# Nanobody substitutions against a bacterial cytochrome c domain

The target is a bacterial protein containing a cytochrome c domain. The site is largely helical, combining hydrophobic and polar side chains, with a few loop residues alongside.

Target sequence: MYLFYESEEIFMKKLTMYALLATSSLLASHSALAAGDKDKGKQLFQICANCHGEKARGNSDTKAPQLAGQYDWYLITQLKNFKAGIRGSDPKDINGATMRPMAMTLADDQAIEDVVAYITSMKPVKH

Starting nanobody: QVQLQESGGGLVQPGGSLRLSCAASGTTVSRTPLGWYRQAPGKERELVASIVPAGFTNYAESVEGRFTISRDNVKNTLYLQMNSLKPEDTAMYYCRDYLSQSWGQGTQVTVSS

In silico complex, binder last:
């Protein structure tokens, strides 16, 4: 009776500890997106400037559109679509096929948030 | 695994020329966005030149007209031709693969009389 009580208590403490460790591990594996870091976004944008220009104002010679002044949610969606191959996979989409490897330089969703925060901090011009 | 090996650095007098090489493996230079960076002592690493698969290039303002980035698809090698070198160009030079985020070990360029 007495040894049975202690055995039950030890079992319940171990089960509680495993549940806490399991929930902590699950919570630790869930990374939330942070707000875009403009300084990191500036570094990520350096390769994009080859076509879009240093101020993201576009360039008709490269067929790269102005991105400055665009909605952040639209830029995010388009970058995700390029990475996923929803845009830029069809060989008839010559300009999209050019853009897709550039979108692939953004390793994860946080990189997309960062570069978009930088782009949307820049002022557009009238074309 | 992407590996990048820089070479061609050295000591040169002001006004001289060097050509840096970055031999690549595990990636194809014609299909990869690539760049050259440099870091001088006590300074942050900065972009010098970059090239995208479509062939468009970009240069830091301080090197435009003096430096030329290029690729040799047969040798799978990225180049930086550096002309009219100045003491301010003294730095460790690195190549970068933007897809894998890989860096080379660097090659030292020293411009002094």
């Amino acid at each position: 009776m007495y040894l049975f009580y202690e055995s039950e208590e030890i079992f319940m403490k171990k089960l509680t500890m495993y549940a806490l460790l399991a929930t902590s591990s699950l919570l630790a594996s869930h990374s939330a997106l942070a707000a875009g870091d403009k300084d990191k976004g500036k570094q990520l944008f350096q390769i994009c400037a080859n076509c879009h220009g240093e101020k993201a104002r576009g360039n008709s010679d490269t067929k790269a559109p102005q991105l400055a002044g665009q909605y952040d949610w639209y830029l995010i969606t388009q970058l995700k679509n390029f990475k996923a191959g929803i845009r830029g996979s069809d060989p008839k989409d010559i300009n999209g096929a050019t853009m897709r490897p550039m979108a692939m330089t953004l390793a994860d969703d946080q990189a997309i948030e960062d570069v978009v925060a930088y782009i949307t901090s820049m002022k557009p011009v009238k074309h | 695994q992407v590996q990048l090996q820089e070479s061609g650095g050295g000591l040169v007098q002001p006004g001289g020329s060097l050509r840096l090489s970055c031999a690549a493996s595990g990636t194809t230079v014609s299909r990869t966005p690539l760049g050259w960076y440099r870091q001088a002592p006590g300074k942050e690493r900065e972009l010098v030149a970059s090239i995208v698969p479509a062939g468009f290039t970009n240069y830091a303002e301080s090197v435009e007209g003096r430096f030329t980035i290029s690729r040799d698809n047969v040798k799978n090698t990225l180049y930086l031709q550096m002309n009219s070198l100045k003491p301010e160009d003294t730095a460790m030079y690195y190549c970068r693969d933007y897809l894998s985020q890989s860096w080379g070990q660097g090659t030292q360029v020293t411009v002094s009389s």

Numbering runs sequentially along each chain, without an antibody scheme. All structures and binding outcomes here are predictions from modelled interfaces, and none is measured.

At the outset, the nanobody's P33 in CDR1 and V52 in CDR2 pack against target I47 and M102. Also in CDR2, S50, F56 and N58 gather around target N50. CDR3 covers target I47, M104 and T105, while framework residues Y37 and L47 meet target Q46. Each mutant carries one nanobody substitution and is compared with the parent, the best design up to that point.

## 1. Y98F

Y98F, in CDR3, is predicted to bind better and becomes the parent. The phenylalanine rests against target I47 and T105 just as the tyrosine does, although nanobody S50 loses its backbone hydrogen bond to target N50. The contacts do not explain the gain. Possibly the tyrosine hydroxyl, with no hydrogen-bond partner on the target, is costly to bury.

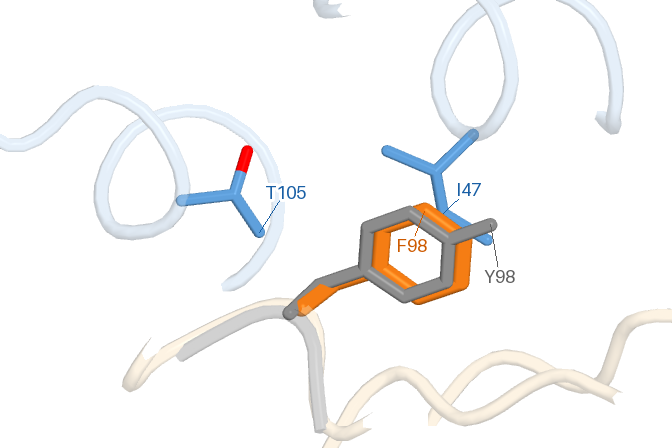
Y98F beside target I47 and T105, with the old side chain in gray, the new one in orange and target residues in blue. Each close-up shows one of several predicted models, with close polar atoms joined by dashes; the discussion ignores those that don't recur across predictions.

## 2. P53G

With P53G in CDR2, the nanobody is predicted to bind far worse. The proline lies against target P101, whereas glycine makes no lasting contact. Nanobody S50 regains its backbone bond, but Y37 loses its hydrogen bond to target Q46 and L99 leaves target T105. Such distant changes suggest that glycine loosens the loop and unsettles the fit.

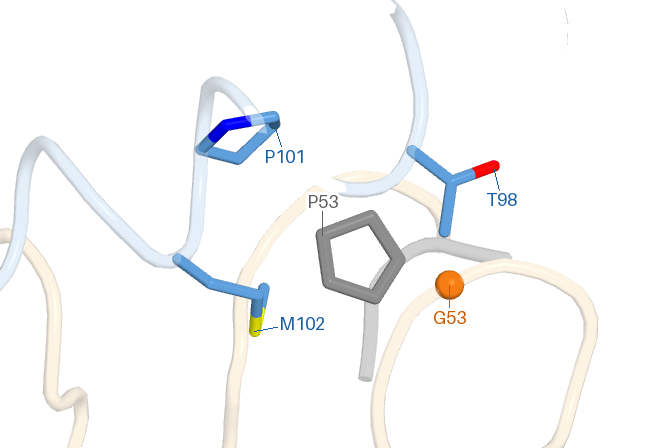
P53G with target T98, P101 and M102.

## 3. F98L

The F98L mutant is predicted to bind far worse. It has no reliable pose, so there are no new contacts to compare with the ring's packing on target I47 and T105. Leucine is still hydrophobic, which suggests that the size and flat shape of an aromatic ring matter here.

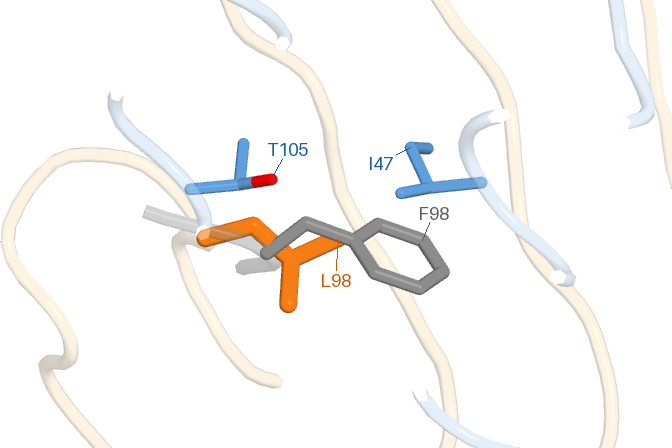
F98L with target I47 and T105.

## 4. P33A

Predicted binding is much worse for P33A, in CDR1, and the complex cannot be modelled with confidence. In the parent, this proline sits against target I47, M102 and T105, bridging the hydrophobic part of the site. Alanine probably gives up both that packing and the proline's restraint on the backbone.

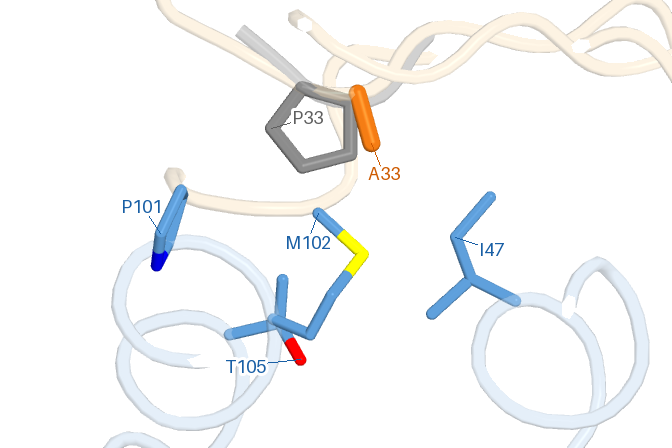
P33A laid onto the parent's pose, with target I47, P101, M102 and T105.

## 5. A54Q

A54Q, in CDR2, is predicted to bind about as well as the parent, which stays in place. Alanine only grazes target T98, and the longer glutamine packs against it. Nanobody S50 recovers its backbone bond, but P33 loses target T105 and P53 loses target P101. The gains and losses may simply cancel.

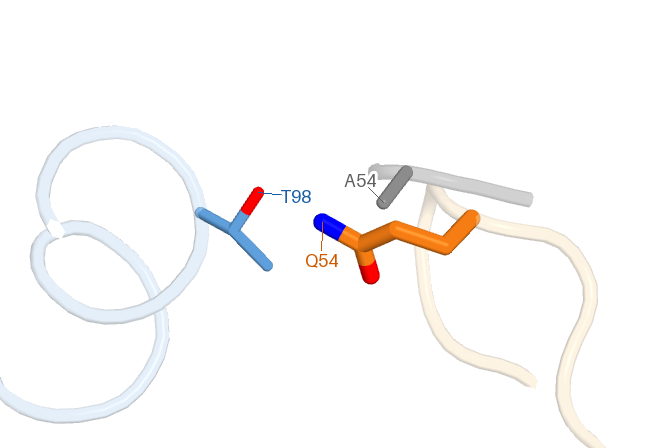
A54Q next to target T98.

## 6. S50L

Making S50L in CDR2 gives a mutant predicted to bind far worse, with no dependable pose. The parent's serine hydrogen-bonds to target N50. A leucine side chain cannot do that, and it is probably too bulky for this closely fitted polar spot.

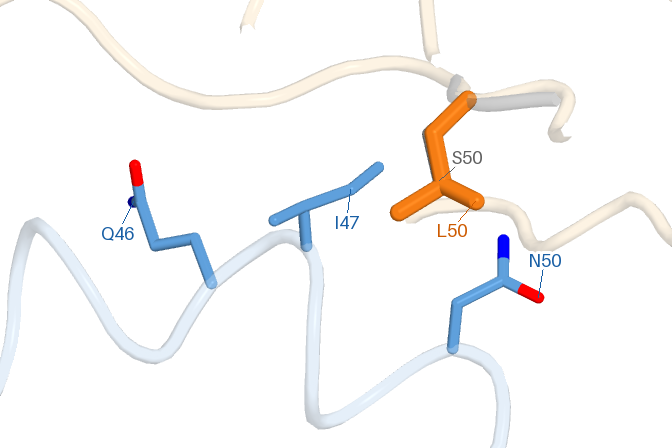
S50L laid onto the parent's pose, with target Q46, I47 and N50.

## 7. N58F

N58F, also in CDR2, is predicted to bind much worse. Phenylalanine packs against target N50 as the asparagine does, while nanobody L99 loses contact with target T105. That small change hardly accounts for the drop. A nonpolar ring may be a poor neighbour for target N50 and the acidic E54 nearby.

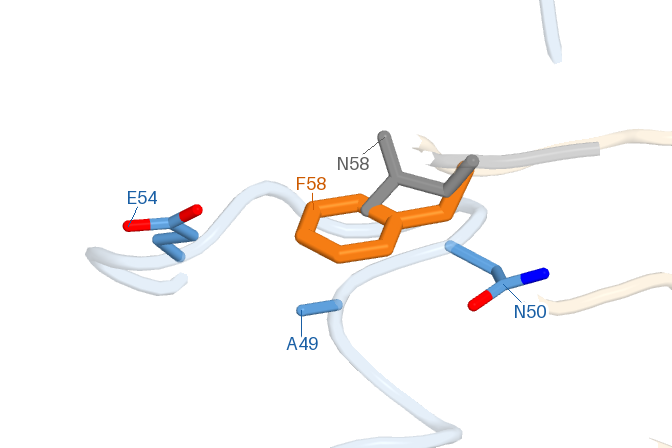
N58F with target A49, N50 and E54.

## 8. F56K

Predicted binding is essentially unchanged by F56K in CDR2, so the parent is retained. The phenylalanine lies against target C51 and T62. The lysine residue keeps T62, gives up C51 and engages target N50 through packing and hydrogen bonds involving the backbone. Polar contacts seem able to stand in for the ring here.

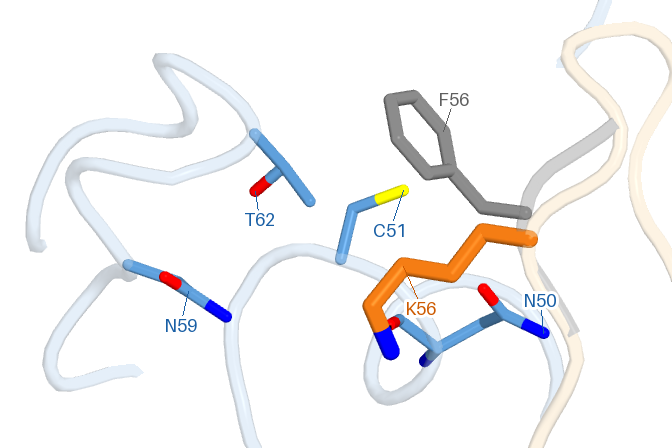
F56K with target N50, C51, N59 and T62.

## 9. R96L

The R96L mutant, at the base of CDR3, is predicted to bind worse. Arginine only brushes target Q46, and leucine has no consistent contact with the target. Further along the loop, nanobody Q101 loses its hydrogen bond to the backbone of target T105. The arginine may act indirectly, by helping to position CDR3.

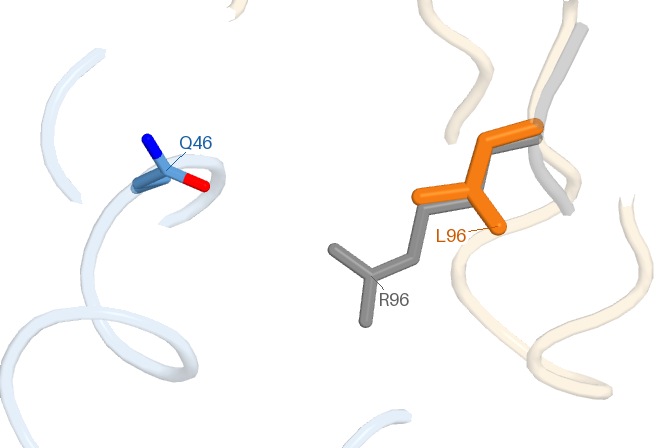
R96L near target Q46.

## 10. P53A

P53A is predicted to bind much as the parent does and is not carried forward. Like glycine, alanine loses the contact with target P101. Nanobody S50 regains its backbone bond, and P33 slips off target T105. Since both substitutions at 53 forfeit P101 but only glycine is costly, backbone restraint probably matters more than that packing.

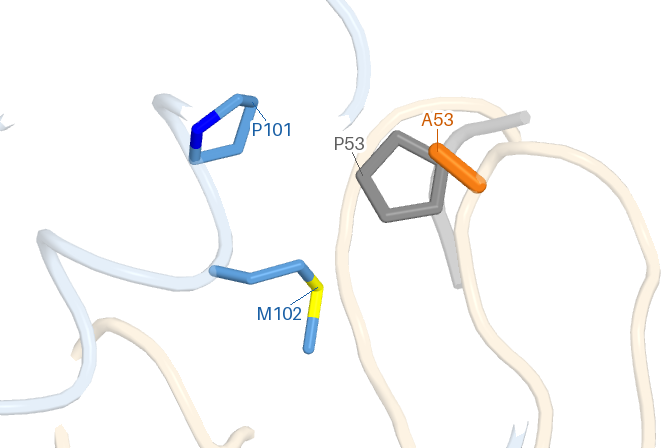
P53A with target P101 and M102.

## 11. F98G

For F98G, the prediction is far worse binding, and no convincing pose emerges. Glycine removes the whole side chain that lies against target I47 and T105. Taken with the leucine mutant, this suggests that the aromatic ring helps anchor the nanobody.

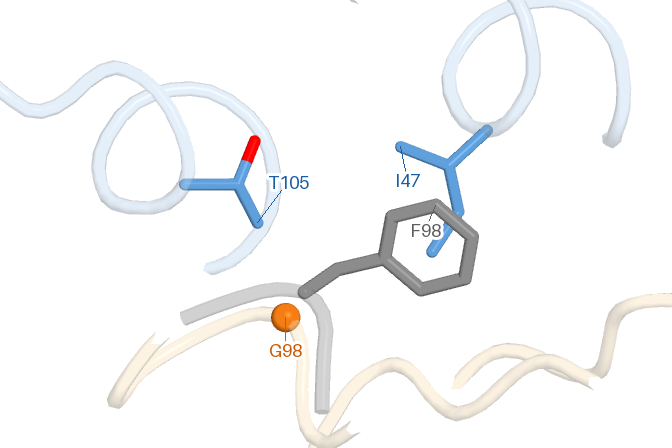
F98G with target I47 and T105.

## 12. N58R

N58R is predicted to bind better and becomes the new parent, carrying Y98F with it. Where asparagine only packs against target N50, arginine packs against A49 and N50, hydrogen-bonds to the backbone of Q46 and forms a salt bridge with E54. Nanobody S50 also recovers its backbone bond to target N50. Arginine seems well suited because its long stem lies along the helix while its charged tip reaches polar partners.

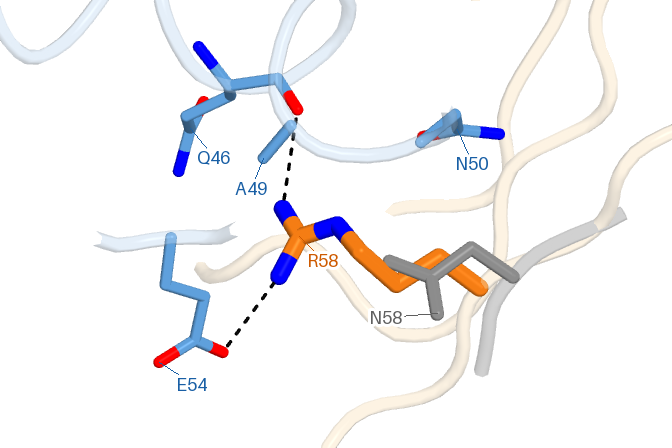
N58R with target Q46, A49, N50 and E54.

## 13. R58V

With R58V, the nanobody is predicted to bind far worse and has no trustworthy pose. Short, branched valine cannot reproduce the arginine's salt bridge to target E54 or its hydrogen bond to the target Q46 backbone. Both hydrophobic residues tried at 58 fare badly, so the position appears to need polarity.

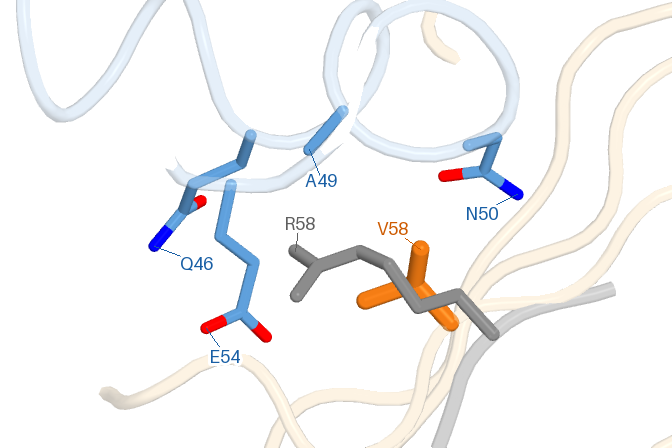
R58V with target Q46, A49, N50 and E54.

## 14. Q101L

Q101L, in CDR3, leaves predicted binding about the same, and the parent stands. Glutamine hydrogen-bonds to the backbone of target T105, whereas leucine makes only glancing contact with that residue. The bond seems to add little, so its loss is unlikely to be the whole explanation for R96L.

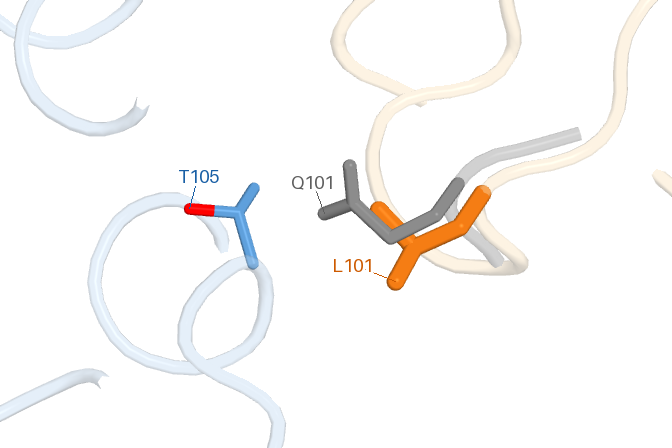
Q101L next to target T105.

## 15. L99V

The CDR3 mutant L99V is predicted to bind on a par with the parent and is not adopted. Leucine covers target M104 and T105, while the shorter valine keeps only M104. Nanobody R58 adds packing against target E54, and Y37 loses its hydrogen bond to target Q46. Leucine's extra reach appears dispensable.

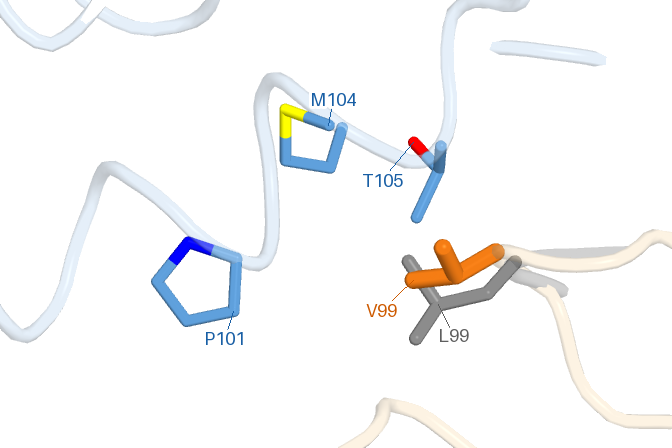
L99V with target P101, M104 and T105.

## 16. L99G

L99G makes little difference to predicted binding, and the parent is kept. Glycine scarcely reaches target M104 and T105, and the bond from nanobody Y37 to target Q46 is again lost. In contrast to its neighbour at 98, the side chain at 99 seems to contribute little, despite its hydrophobic contacts.

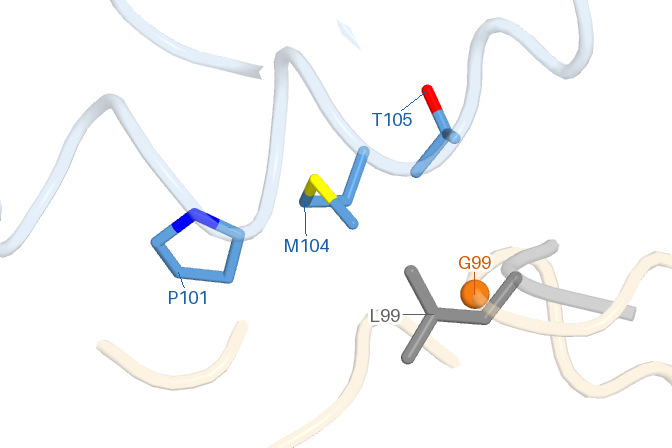
L99G with target P101, M104 and T105.

## 17. S50Q

S50Q is predicted to bind far worse. Glutamine loses the serine's backbone bond to target N50 but still hydrogen-bonds to that residue, packs against target I47 and N50, and bonds to the target Q46 backbone. Nanobody P53 also picks up target M102. These added contacts do not explain the drop. As leucine also fares badly, a larger side chain of either polarity may crowd this spot.

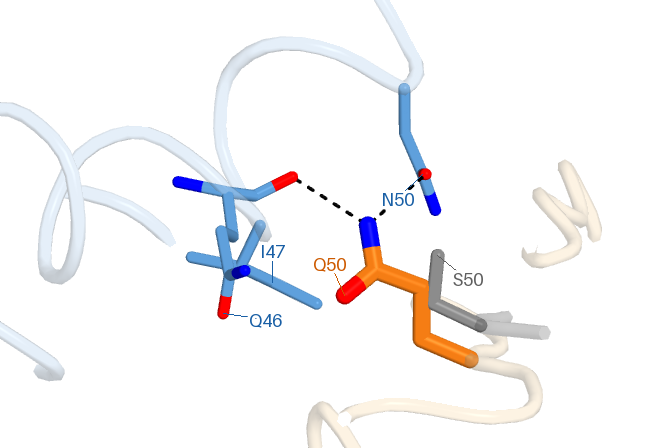
S50Q with target Q46, I47 and N50.

## 18. F98G

Made this time in the parent carrying R58, F98G is predicted to bind far worse. A pose is obtained, but glycine only skims target M104 and T105, and the ring's packing on target I47 is gone. Nanobody Y37 loses its bond to target Q46, and L99 leaves target T105. R58 trades its bond to the target Q46 backbone for another to the same residue. The arginine evidently cannot make up for the missing ring.

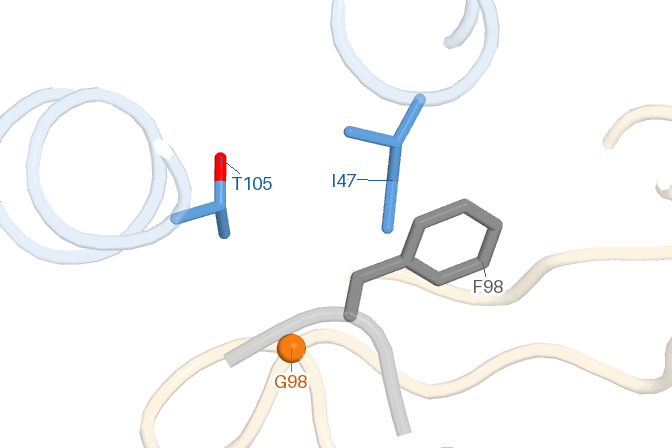
F98G in the R58 parent, with target I47 and T105.

## 19. I51N

Much worse binding is predicted for I51N in CDR2. Isoleucine has only marginal contact with target I47 and N50, and asparagine retains just a faint touch on N50. Nanobody P53 also loses target P101. So little direct contact cannot explain the result. This isoleucine usually faces the nanobody core, so a polar replacement may disturb the support for CDR2.

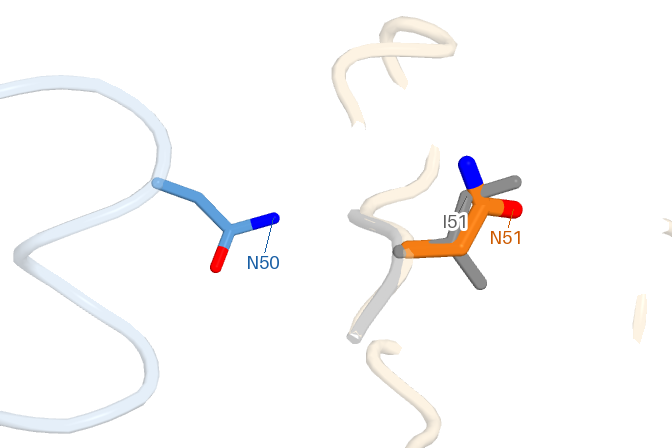
I51N near target N50.

## What the target wants

The best design carries Y98F and N58R. It is predicted to bind far better than the starting nanobody, with a confidently modelled interface.

Final nanobody: QVQLQESGGGLVQPGGSLRLSCAASGTTVSRTPLGWYRQAPGKERELVASIVPAGFTRYAESVEGRFTISRDNVKNTLYLQMNSLKPEDTAMYYCRDFLSQSWGQGTQVTVSS

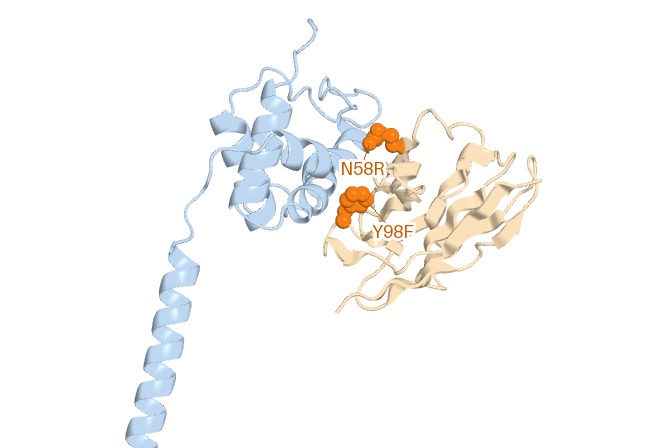
The whole final complex, with the target in pale blue, the nanobody in pale orange and the side chains changed from the start as orange spheres.

Over the hydrophobic patch formed by target I47, M102 and T105, the predictions favor proline at nanobody position 33 and an aromatic ring at 98, with phenylalanine ahead of tyrosine. Shrinking either is costly. Nanobody V52 also packs here, but it is never varied.

On the polar side, they favor a small serine at nanobody position 50, hydrogen-bonded to target N50. At 58 they favor arginine, whose length and positive charge let it span target Q46, A49, N50 and E54. Larger residues at 50 and hydrophobic ones at 58 are best avoided.

The predictions also favor preserving the apparent supports of the loops: nanobody I51, R96, and proline or alanine at 53, but not glycine. Nanobody positions 54, 56, 99 and 101 tolerate the substitutions tried, without gaining from them. Extra contacts alone are a poor guide on this target, where predicted binding seems to depend most on the right size and polarity at positions 33, 50, 58 and 98.